# Side-chain swaps in a nanobody against an MnmA-like domain

The starting design is a 118-residue nanobody, numbered sequentially along its chain. Its target is a tRNA-specific 2-thiouridylase MnmA-like C-terminal domain-containing protein from unclassified Gemmatimonadota, possibly just one domain of it.

Target sequence: MVVGRGAELFGHELSLTEVNWLADPLAPGDAVWVQCRYRARAVPGTIAAQADGRIALRLAEPVRAITPGQSGVLYDADDRLLGGGVIA

Starting nanobody: QVQLVESGGGLVQAGGSLRLSCAASRSFSSINTVGWYRQAPGKQRELVADITRDGITFYADSVKGRFTIARDNAKNTAYLQMNSLKPEDTAVYYCNAINRKDLTTQLWGQGTQVTVSS

Modelled complex:
């Protein structure tokens, strides 16, 4: 395992699989807030790419301790739940 | 209000190079992140590369090693150097900037066509 530098490895990229949208899906370039850990605040980001039930997110702040296999939950700016997926 | 002015697109043969520029009408101090998305015919738009004000870069896997993004804050300009171009890089390229204070408010350029012939 290669231990990287903080922001480079811990934060600015997140992918979700098996994404389930509760409303119309967001599009690449759209803003979103994603919660990656239980009881953590949602982090702002943008949709970098989207295909086949998967989304790639570019996060505006680094997020540490991203755990593949757990849920990522998506919110809008008003804290409305938009959907979620499995952290890849 | 910041506006983005794009340049540098065009027609190029496979294996060739292009350099895209994205100049802000005001200081980059209001810009956290600047980069490019691209949209090919029949596909959704995708992030190609971006760079934060602190110099943290991102590249899509499909362009790593071939494209280089740079940011000149003194000139309020970002550059995308595109080398070893392939026909699958053909798309409209859109400059995108994210506001420093509201990390989700975005500005978009009008797009520039890049066409790579085989």
């Amino acid at each position: 395992m290669v231990v990287g530098r903080g922001a480079e490895l811990f934060g600015h990229e997140l992918s979700l699989t098996e994404v389930n949208w509760l409303a119309d899906p967001l599009a690449p370039g759209d803003a979103v807030w994603v919660q990656c850990r239980y009881r953590a605040r949602a982090v702002p980001g943008t949709i970098a790419a989207q295909a086949d039930g998967r989304i790639a997110l570019r996060l505006a702040e680094p997020v540490r301790a991203i755990t593949p296999g757990q849920s990522g939950v998506l919110y809008d700016a008003d804290d409305r739940l938009l959907g979620g997926g499995v952290i890849a | 209000q910041v506006q983005l002015v794009e340049s540098g697109g065009g027609l190029v043969q496979a294996g060739g190079s292009l350099r895209l520029s994205c100049a802000a009408s005001r200081s980059f101090s209001s810009i956290n992140t600047v980069g490019w998305y691209r949209q090919a015919p029949g596909k959704q738009r995708e992030l190609v590369a971006d760079i934060t004000r602190d110099g943290i870069t991102f590249y899509a896997d499909s362009v790593k090693g071939r494209f280089t993004i740079a940011r000149d804050n003194a000139k309020n300009t970002a550059y995308l150097q595109m080398n070893s171009l392939k026909p699958e890089d053909t798309a409209v390229y859109y400059c995108n900037a994210i506001n420093r204070k509201d990390l989700t408010t975005q500005l978009w350029g009008q797009g520039t066509q890049v066409t790579v012939s085989s």

The nanobody sits with its framework against the target: Tyr37, Gln44, Arg45 and Trp108 meet target Pro28 and Gly29, and Leu47 lies against target Ala48. In CDR2, Asp50 and Phe58 engage target Arg58, while CDR3 reaches target Gly29, Ala31, Trp33 and Ala60. All structures and binding effects here are computed, not measured.

## D50Y and T57W

Problem: May I ask whether D50Y with T57W is bad news for predicted binding?

Solution: Yes, very bad news. The CDR2 residue Asp50 forms a salt bridge with target Arg58, which neighbouring Thr57 only brushes. With both replaced by aromatics, no reliable binding position emerges. Losing the charge pair is a plausible cause, though added bulk may contribute.

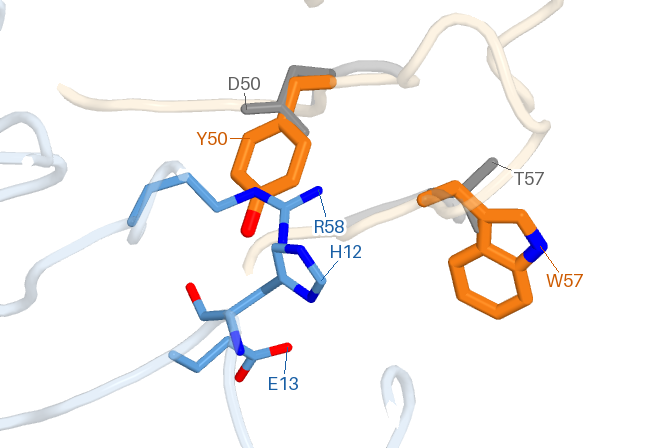
D50Y and T57W overlaid on the earlier pose near target His12, Glu13 and Arg58, with old side chains gray, new ones orange and target residues blue. In every panel, a dashed line is a polar contact in that particular model; only those that persist from model to model count as bonds in the text.

## D50A and I56V

Problem: Would replacing the best design so far with the D50A, I56V mutant improve our predicted hit?

Solution: No, it is a large setback. Ile56, in CDR2, only grazes target His12 and Arg58, while Ala50 cannot pair with the arginine. The mutant again lacks a dependable pose, and since both side chains shrink, the missing charge looks likelier than crowding.

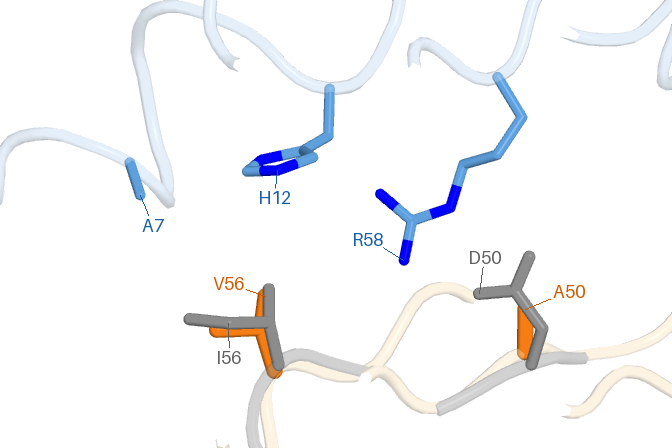
D50A and I56V overlaid on the earlier pose near target His12 and Arg58.

## T104R and Q106P

Problem: Would the T104R, Q106P mutant hurt the binder's predicted grip?

Solution: No, binding should hold about steady. In CDR3, position 104 trades packing on target Ala31 and Trp33 for contact with Ala77 and a salt bridge to Asp78. Pro106 rests on target Ala31 but loses the hydrogen bond to Gly29's backbone. Gains and losses may cancel, and neither swap is kept.

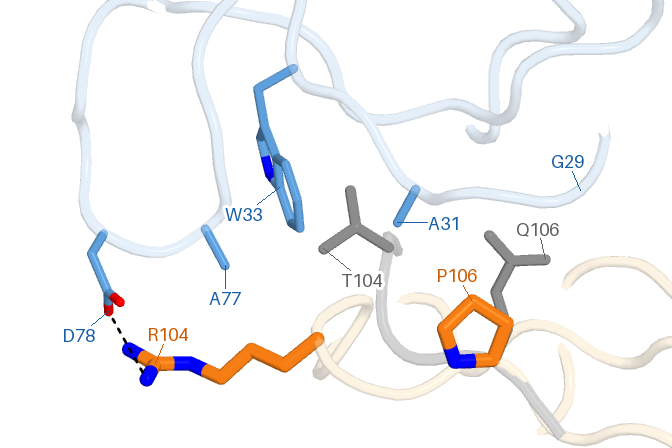
T104R and Q106P near target Gly29, Ala31, Trp33 and Asp78, with the old binder overlaid on the new pose.

## T33L and T105G

Problem: Are T33L and T105G bad news for modelled binding?

Solution: No, they are good news, and both carry forward. Neither threonine has a steady contact. Leu33, in CDR1, packs against target Arg58 and Ala60, while Gly105, in CDR3, skims target Trp33. Leucine's longer hydrocarbon chain plausibly fills a gap, outweighing binder Leu47's lost backbone bond to target Ala48, though the glycine may also help.

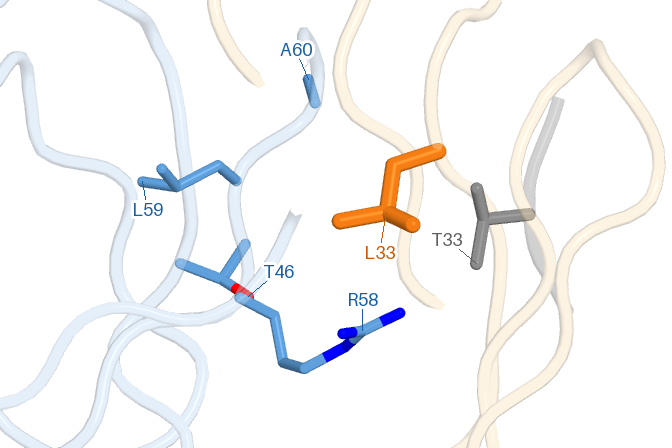
T33L beside target Thr46, Arg58, Leu59 and Ala60.

## I56S and D102W

Problem: Would switching to the I56S, D102W mutant improve our predicted hit?

Solution: Yes, a large improvement, making this the best design so far. Where Ile56 grazes target His12, Ser56 packs against it and adds a hydrogen bond, as suits a small hydroxyl beside a polar ring. In CDR3, Asp102 brushes target Trp33 and Ala77, but Trp102 has no lasting contact. Serine offers the clearer explanation, although it is not tested alone.

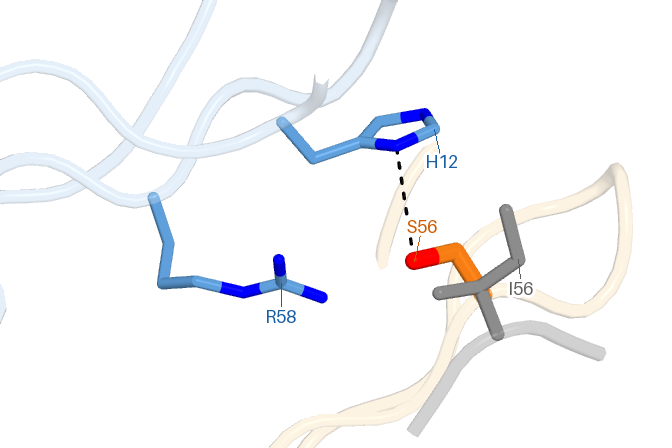
I56S beside target His12 and Arg58.

## L33V and T57S

Problem: Would the L33V, T57S mutant loosen the binder's expected hold?

Solution: Yes, it would weaken it greatly. Val33 still reaches target Ala60 but no longer Arg58, which position 57 only brushes either way. Valine appears too short to span both, and a new hydrogen bond from binder Asp54 to target His12 does not compensate.

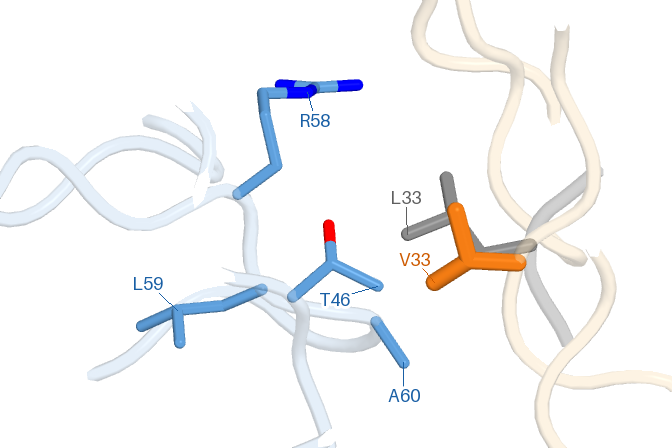
L33V beside target Arg58 and Ala60.

## N99S and T104G

Problem: May I ask whether N99S with T104G is bad news for predicted affinity?

Solution: No, it is good news, and both swaps stay. Neither CDR3 position does much directly: 99 has no steady contact before or after, and 104 goes from skimming target Trp33 and Ala77 to skimming only Ala77. Elsewhere, binder Thr52 gains target Ala60, and binder Asp54 bonds to target His12. The smaller residues may let the nanobody settle differently.

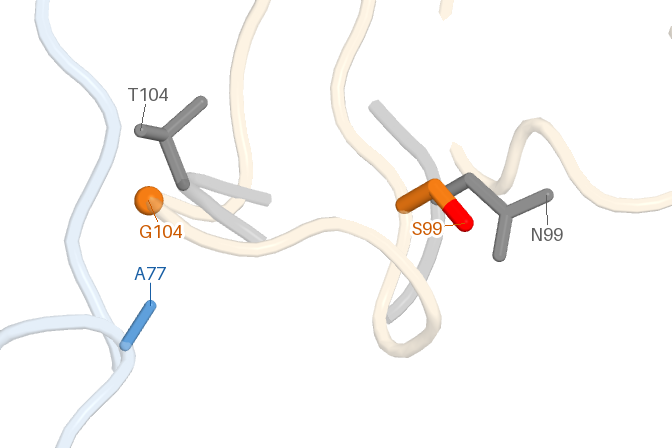
N99S and T104G, with target Ala77.

## W102Y and G105P

Problem: Would adopting the W102Y, G105P mutant improve our modelled hit?

Solution: No, it is a setback. Position 102 still has no steady partner, and Pro105 loses glycine's faint contact with target Trp33 and Ala77. Binder Tyr37 and Ser56 lose hydrogen bonds to target Ile47 and His12, respectively. Proline's rigid ring may reshape CDR3 and shift the fit.

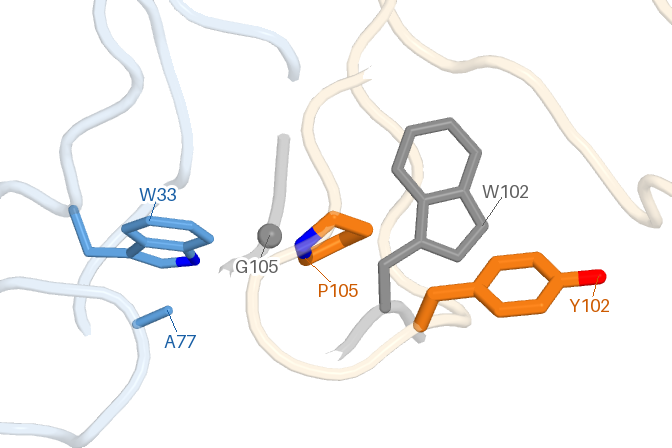
W102Y and G105P, with target Trp33 and Ala77.

## L33G and T52S

Problem: Would the L33G, T52S mutant hurt the predicted grip?

Solution: Yes, severely. Gly33 loses target Arg58 and hardly reaches Ala60. In CDR2, Ser52 keeps target Ala60 and exchanges packing on His12 for a hydrogen bond. The framework also loses contacts, including Arg45's salt bridge to target Asp30. Removing leucine probably leaves a hollow.

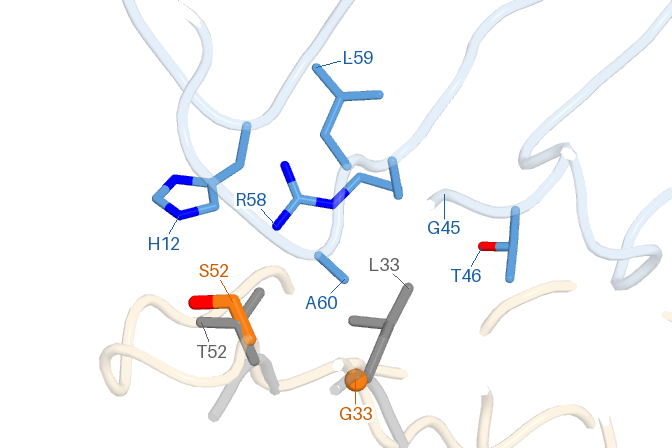
L33G and T52S near target His12, Arg58 and Ala60.

## D54N and F58G

Problem: Are D54N and F58G bad news for computed binding?

Solution: No, neither good nor bad, and they are not kept. In CDR2, Asn54 drops the hydrogen bond to target His12, and Gly58 gives up packing on target Arg58. Binder Asp50 now bonds to that histidine and binder Leu47 covers that arginine, which may offset the losses.

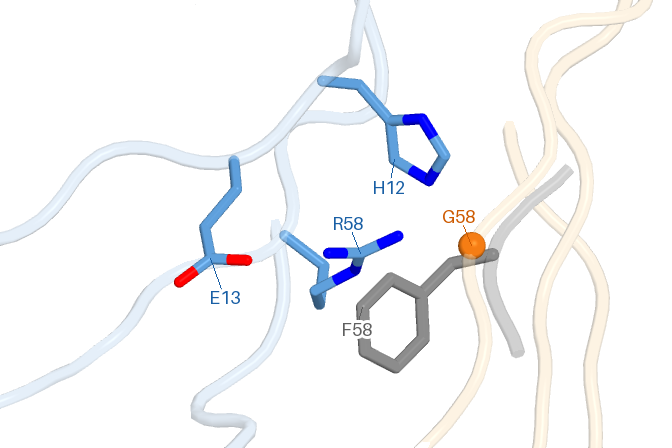
F58G near target His12, Glu13 and Arg58.

## G105E and Q106P

Problem: Would the G105E, Q106P mutant be a predicted improvement on the best design so far?

Solution: No, a setback. Glu105 finds no steady partner. Pro106 preserves packing on target Asp30 and Ala31 but cannot donate glutamine's hydrogen bonds to the backbone of Gly29 and Ala31. Since Q106P appeared earlier in a neutral mutant, the cost may come from Glu105 or from glutamine's now larger role.

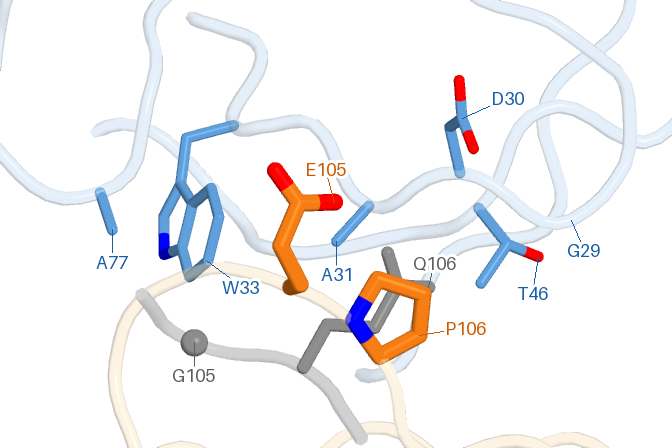
G105E and Q106P near target Gly29, Asp30, Ala31 and Trp33.

## T52F and D54E

Problem: Would the T52F, D54E mutant harm the modelled hold on the target?

Solution: Yes, it would weaken it sharply. Phe52 adds target Arg58 and Leu59 to threonine's contacts with His12 and Ala60. However, Glu54 and binder Ser56 make no hydrogen bond to His12, and binder Asp50 stops packing on Arg58. The large ring may displace its neighbours, so broader contact need not mean a better fit.

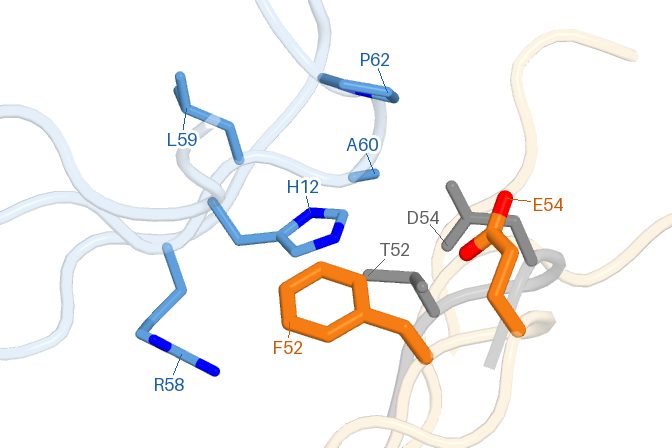
T52F and D54E near target His12, Arg58, Leu59 and Ala60.

## L33E and R100K

Problem: May I ask whether L33E with R100K is bad news for expected binding?

Solution: Yes, very bad news, with no credible pose. Glu33 puts a charge where leucine packs on target Arg58 and Ala60. Arg100, in CDR3, lies against target Pro44 and the like-charged Arg41, bonds to Ala42's backbone and forms a salt bridge with Glu61. Lysine keeps the charge but offers fewer hydrogen-bonding options. Either swap could be responsible.

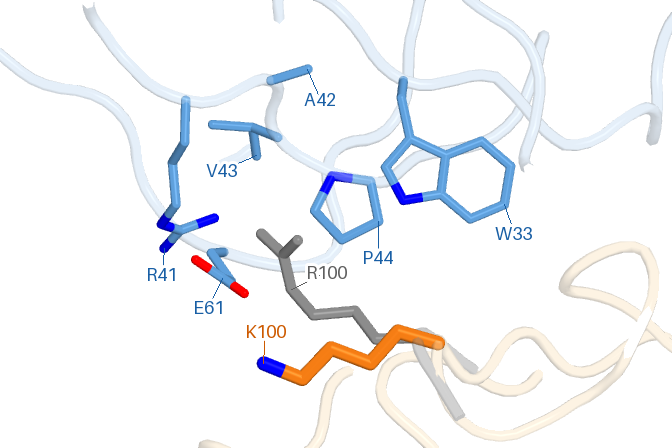
R100K near target Arg41, Ala42, Pro44 and Glu61.

## L33E and S56P

Problem: Would moving to the L33E, S56P mutant improve our predicted hit?

Solution: No, it is a major setback, again without a trustworthy pose. Proline lacks the hydroxyl and backbone NH available to Ser56, which bonds to target His12 and Arg58. Glu33 recurs, suggesting that leucine's spot suits a nonpolar group despite the nearby arginine, though the swap is never isolated.

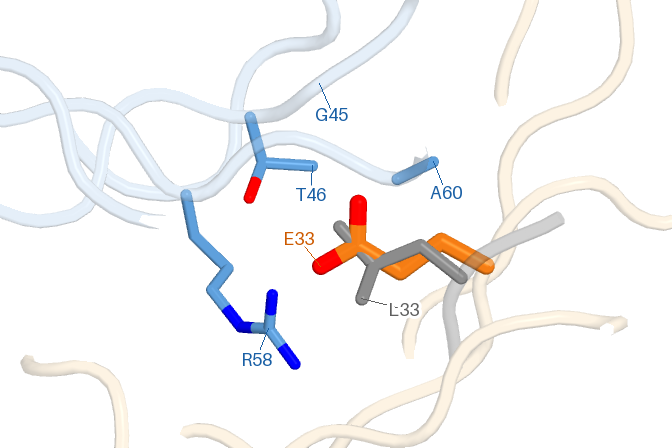
L33E near target Thr46, Arg58 and Ala60.

## D50Y and G105Q

Problem: Would the D50Y, G105Q mutant hurt the computed grip?

Solution: Yes, greatly, and its placement becomes uncertain. Gly105 only skims target Trp33 and Ala77, whereas Asp50 holds the salt bridge to target Arg58. Every mutant lacking Asp50 loses its pose, whatever the accompanying swap, which points to that charge pair as an anchor.

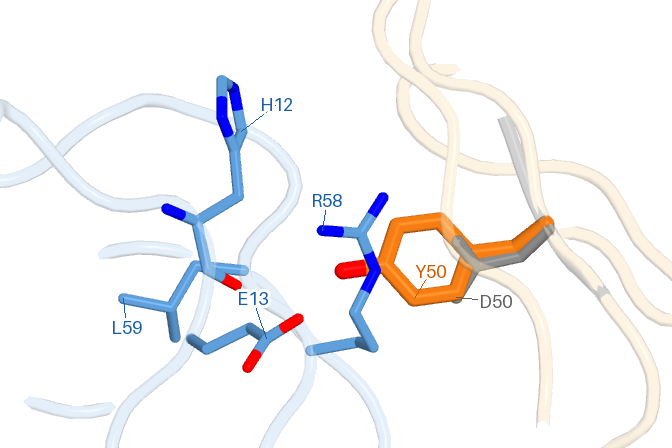
D50Y overlaid on the earlier pose near target His12, Glu13 and Arg58.

## N96Q and Q106T

Problem: Are N96Q and Q106T bad news for predicted binding?

Solution: Yes, very bad news. In CDR3, Gln96 gains a hydrogen bond to the backbone of target Gly29, which asparagine only grazes. The shorter Thr106 still touches target Ala31 but loses Asp30 and the backbone bonds to Gly29 and Ala31. Binder Ser56 also loses its bond to target His12. The new bond seemingly cannot replace these.

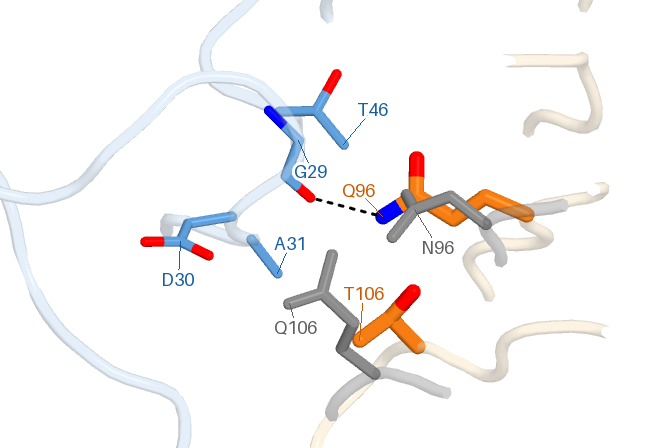
N96Q and Q106T near target Gly29, Asp30, Ala31 and Thr46.

## What the target wants

The best design overall carries T33L, I56S, N99S, D102W, T104G and T105G. It is predicted to bind far better than the start, with a confidently modelled interface.

Final nanobody: QVQLVESGGGLVQAGGSLRLSCAASRSFSSINLVGWYRQAPGKQRELVADITRDGSTFYADSVKGRFTIARDNAKNTAYLQMNSLKPEDTAVYYCNAISRKWLGGQLWGQGTQVTVSS

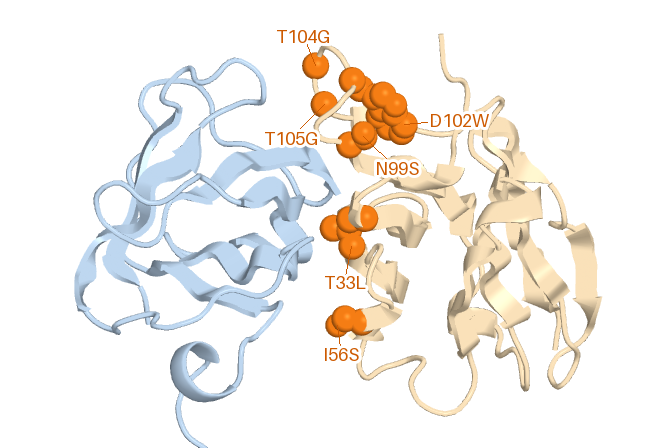
The final complex, with the target pale blue, the binder pale orange and the changed side chains as orange spheres.

The predictions favor a binder built around target Arg58, Ala60 and His12. They prefer acidic Asp50 to pair with the arginine, nonpolar Leu33 to span Arg58 and Ala60, and small hydroxyl-bearing Thr52 and Ser56 beside the histidine. Binder Asp54 and Phe58 appear more negotiable.

Around that core, the favored design keeps Arg100 against target Glu61, Gln106 bonding to the backbone of target Gly29 and Ala31, and framework Tyr37, Arg45 and Trp108 along target Pro28 to Asp30. Glycines at binder positions 104 and 105 fare well despite little contact.

Because the swaps come in pairs, the cautions are inferences: avoid removing the charge at binder position 50, shortening or charging 33, adding bulk at 52, putting proline at 56, or replacing Gly105.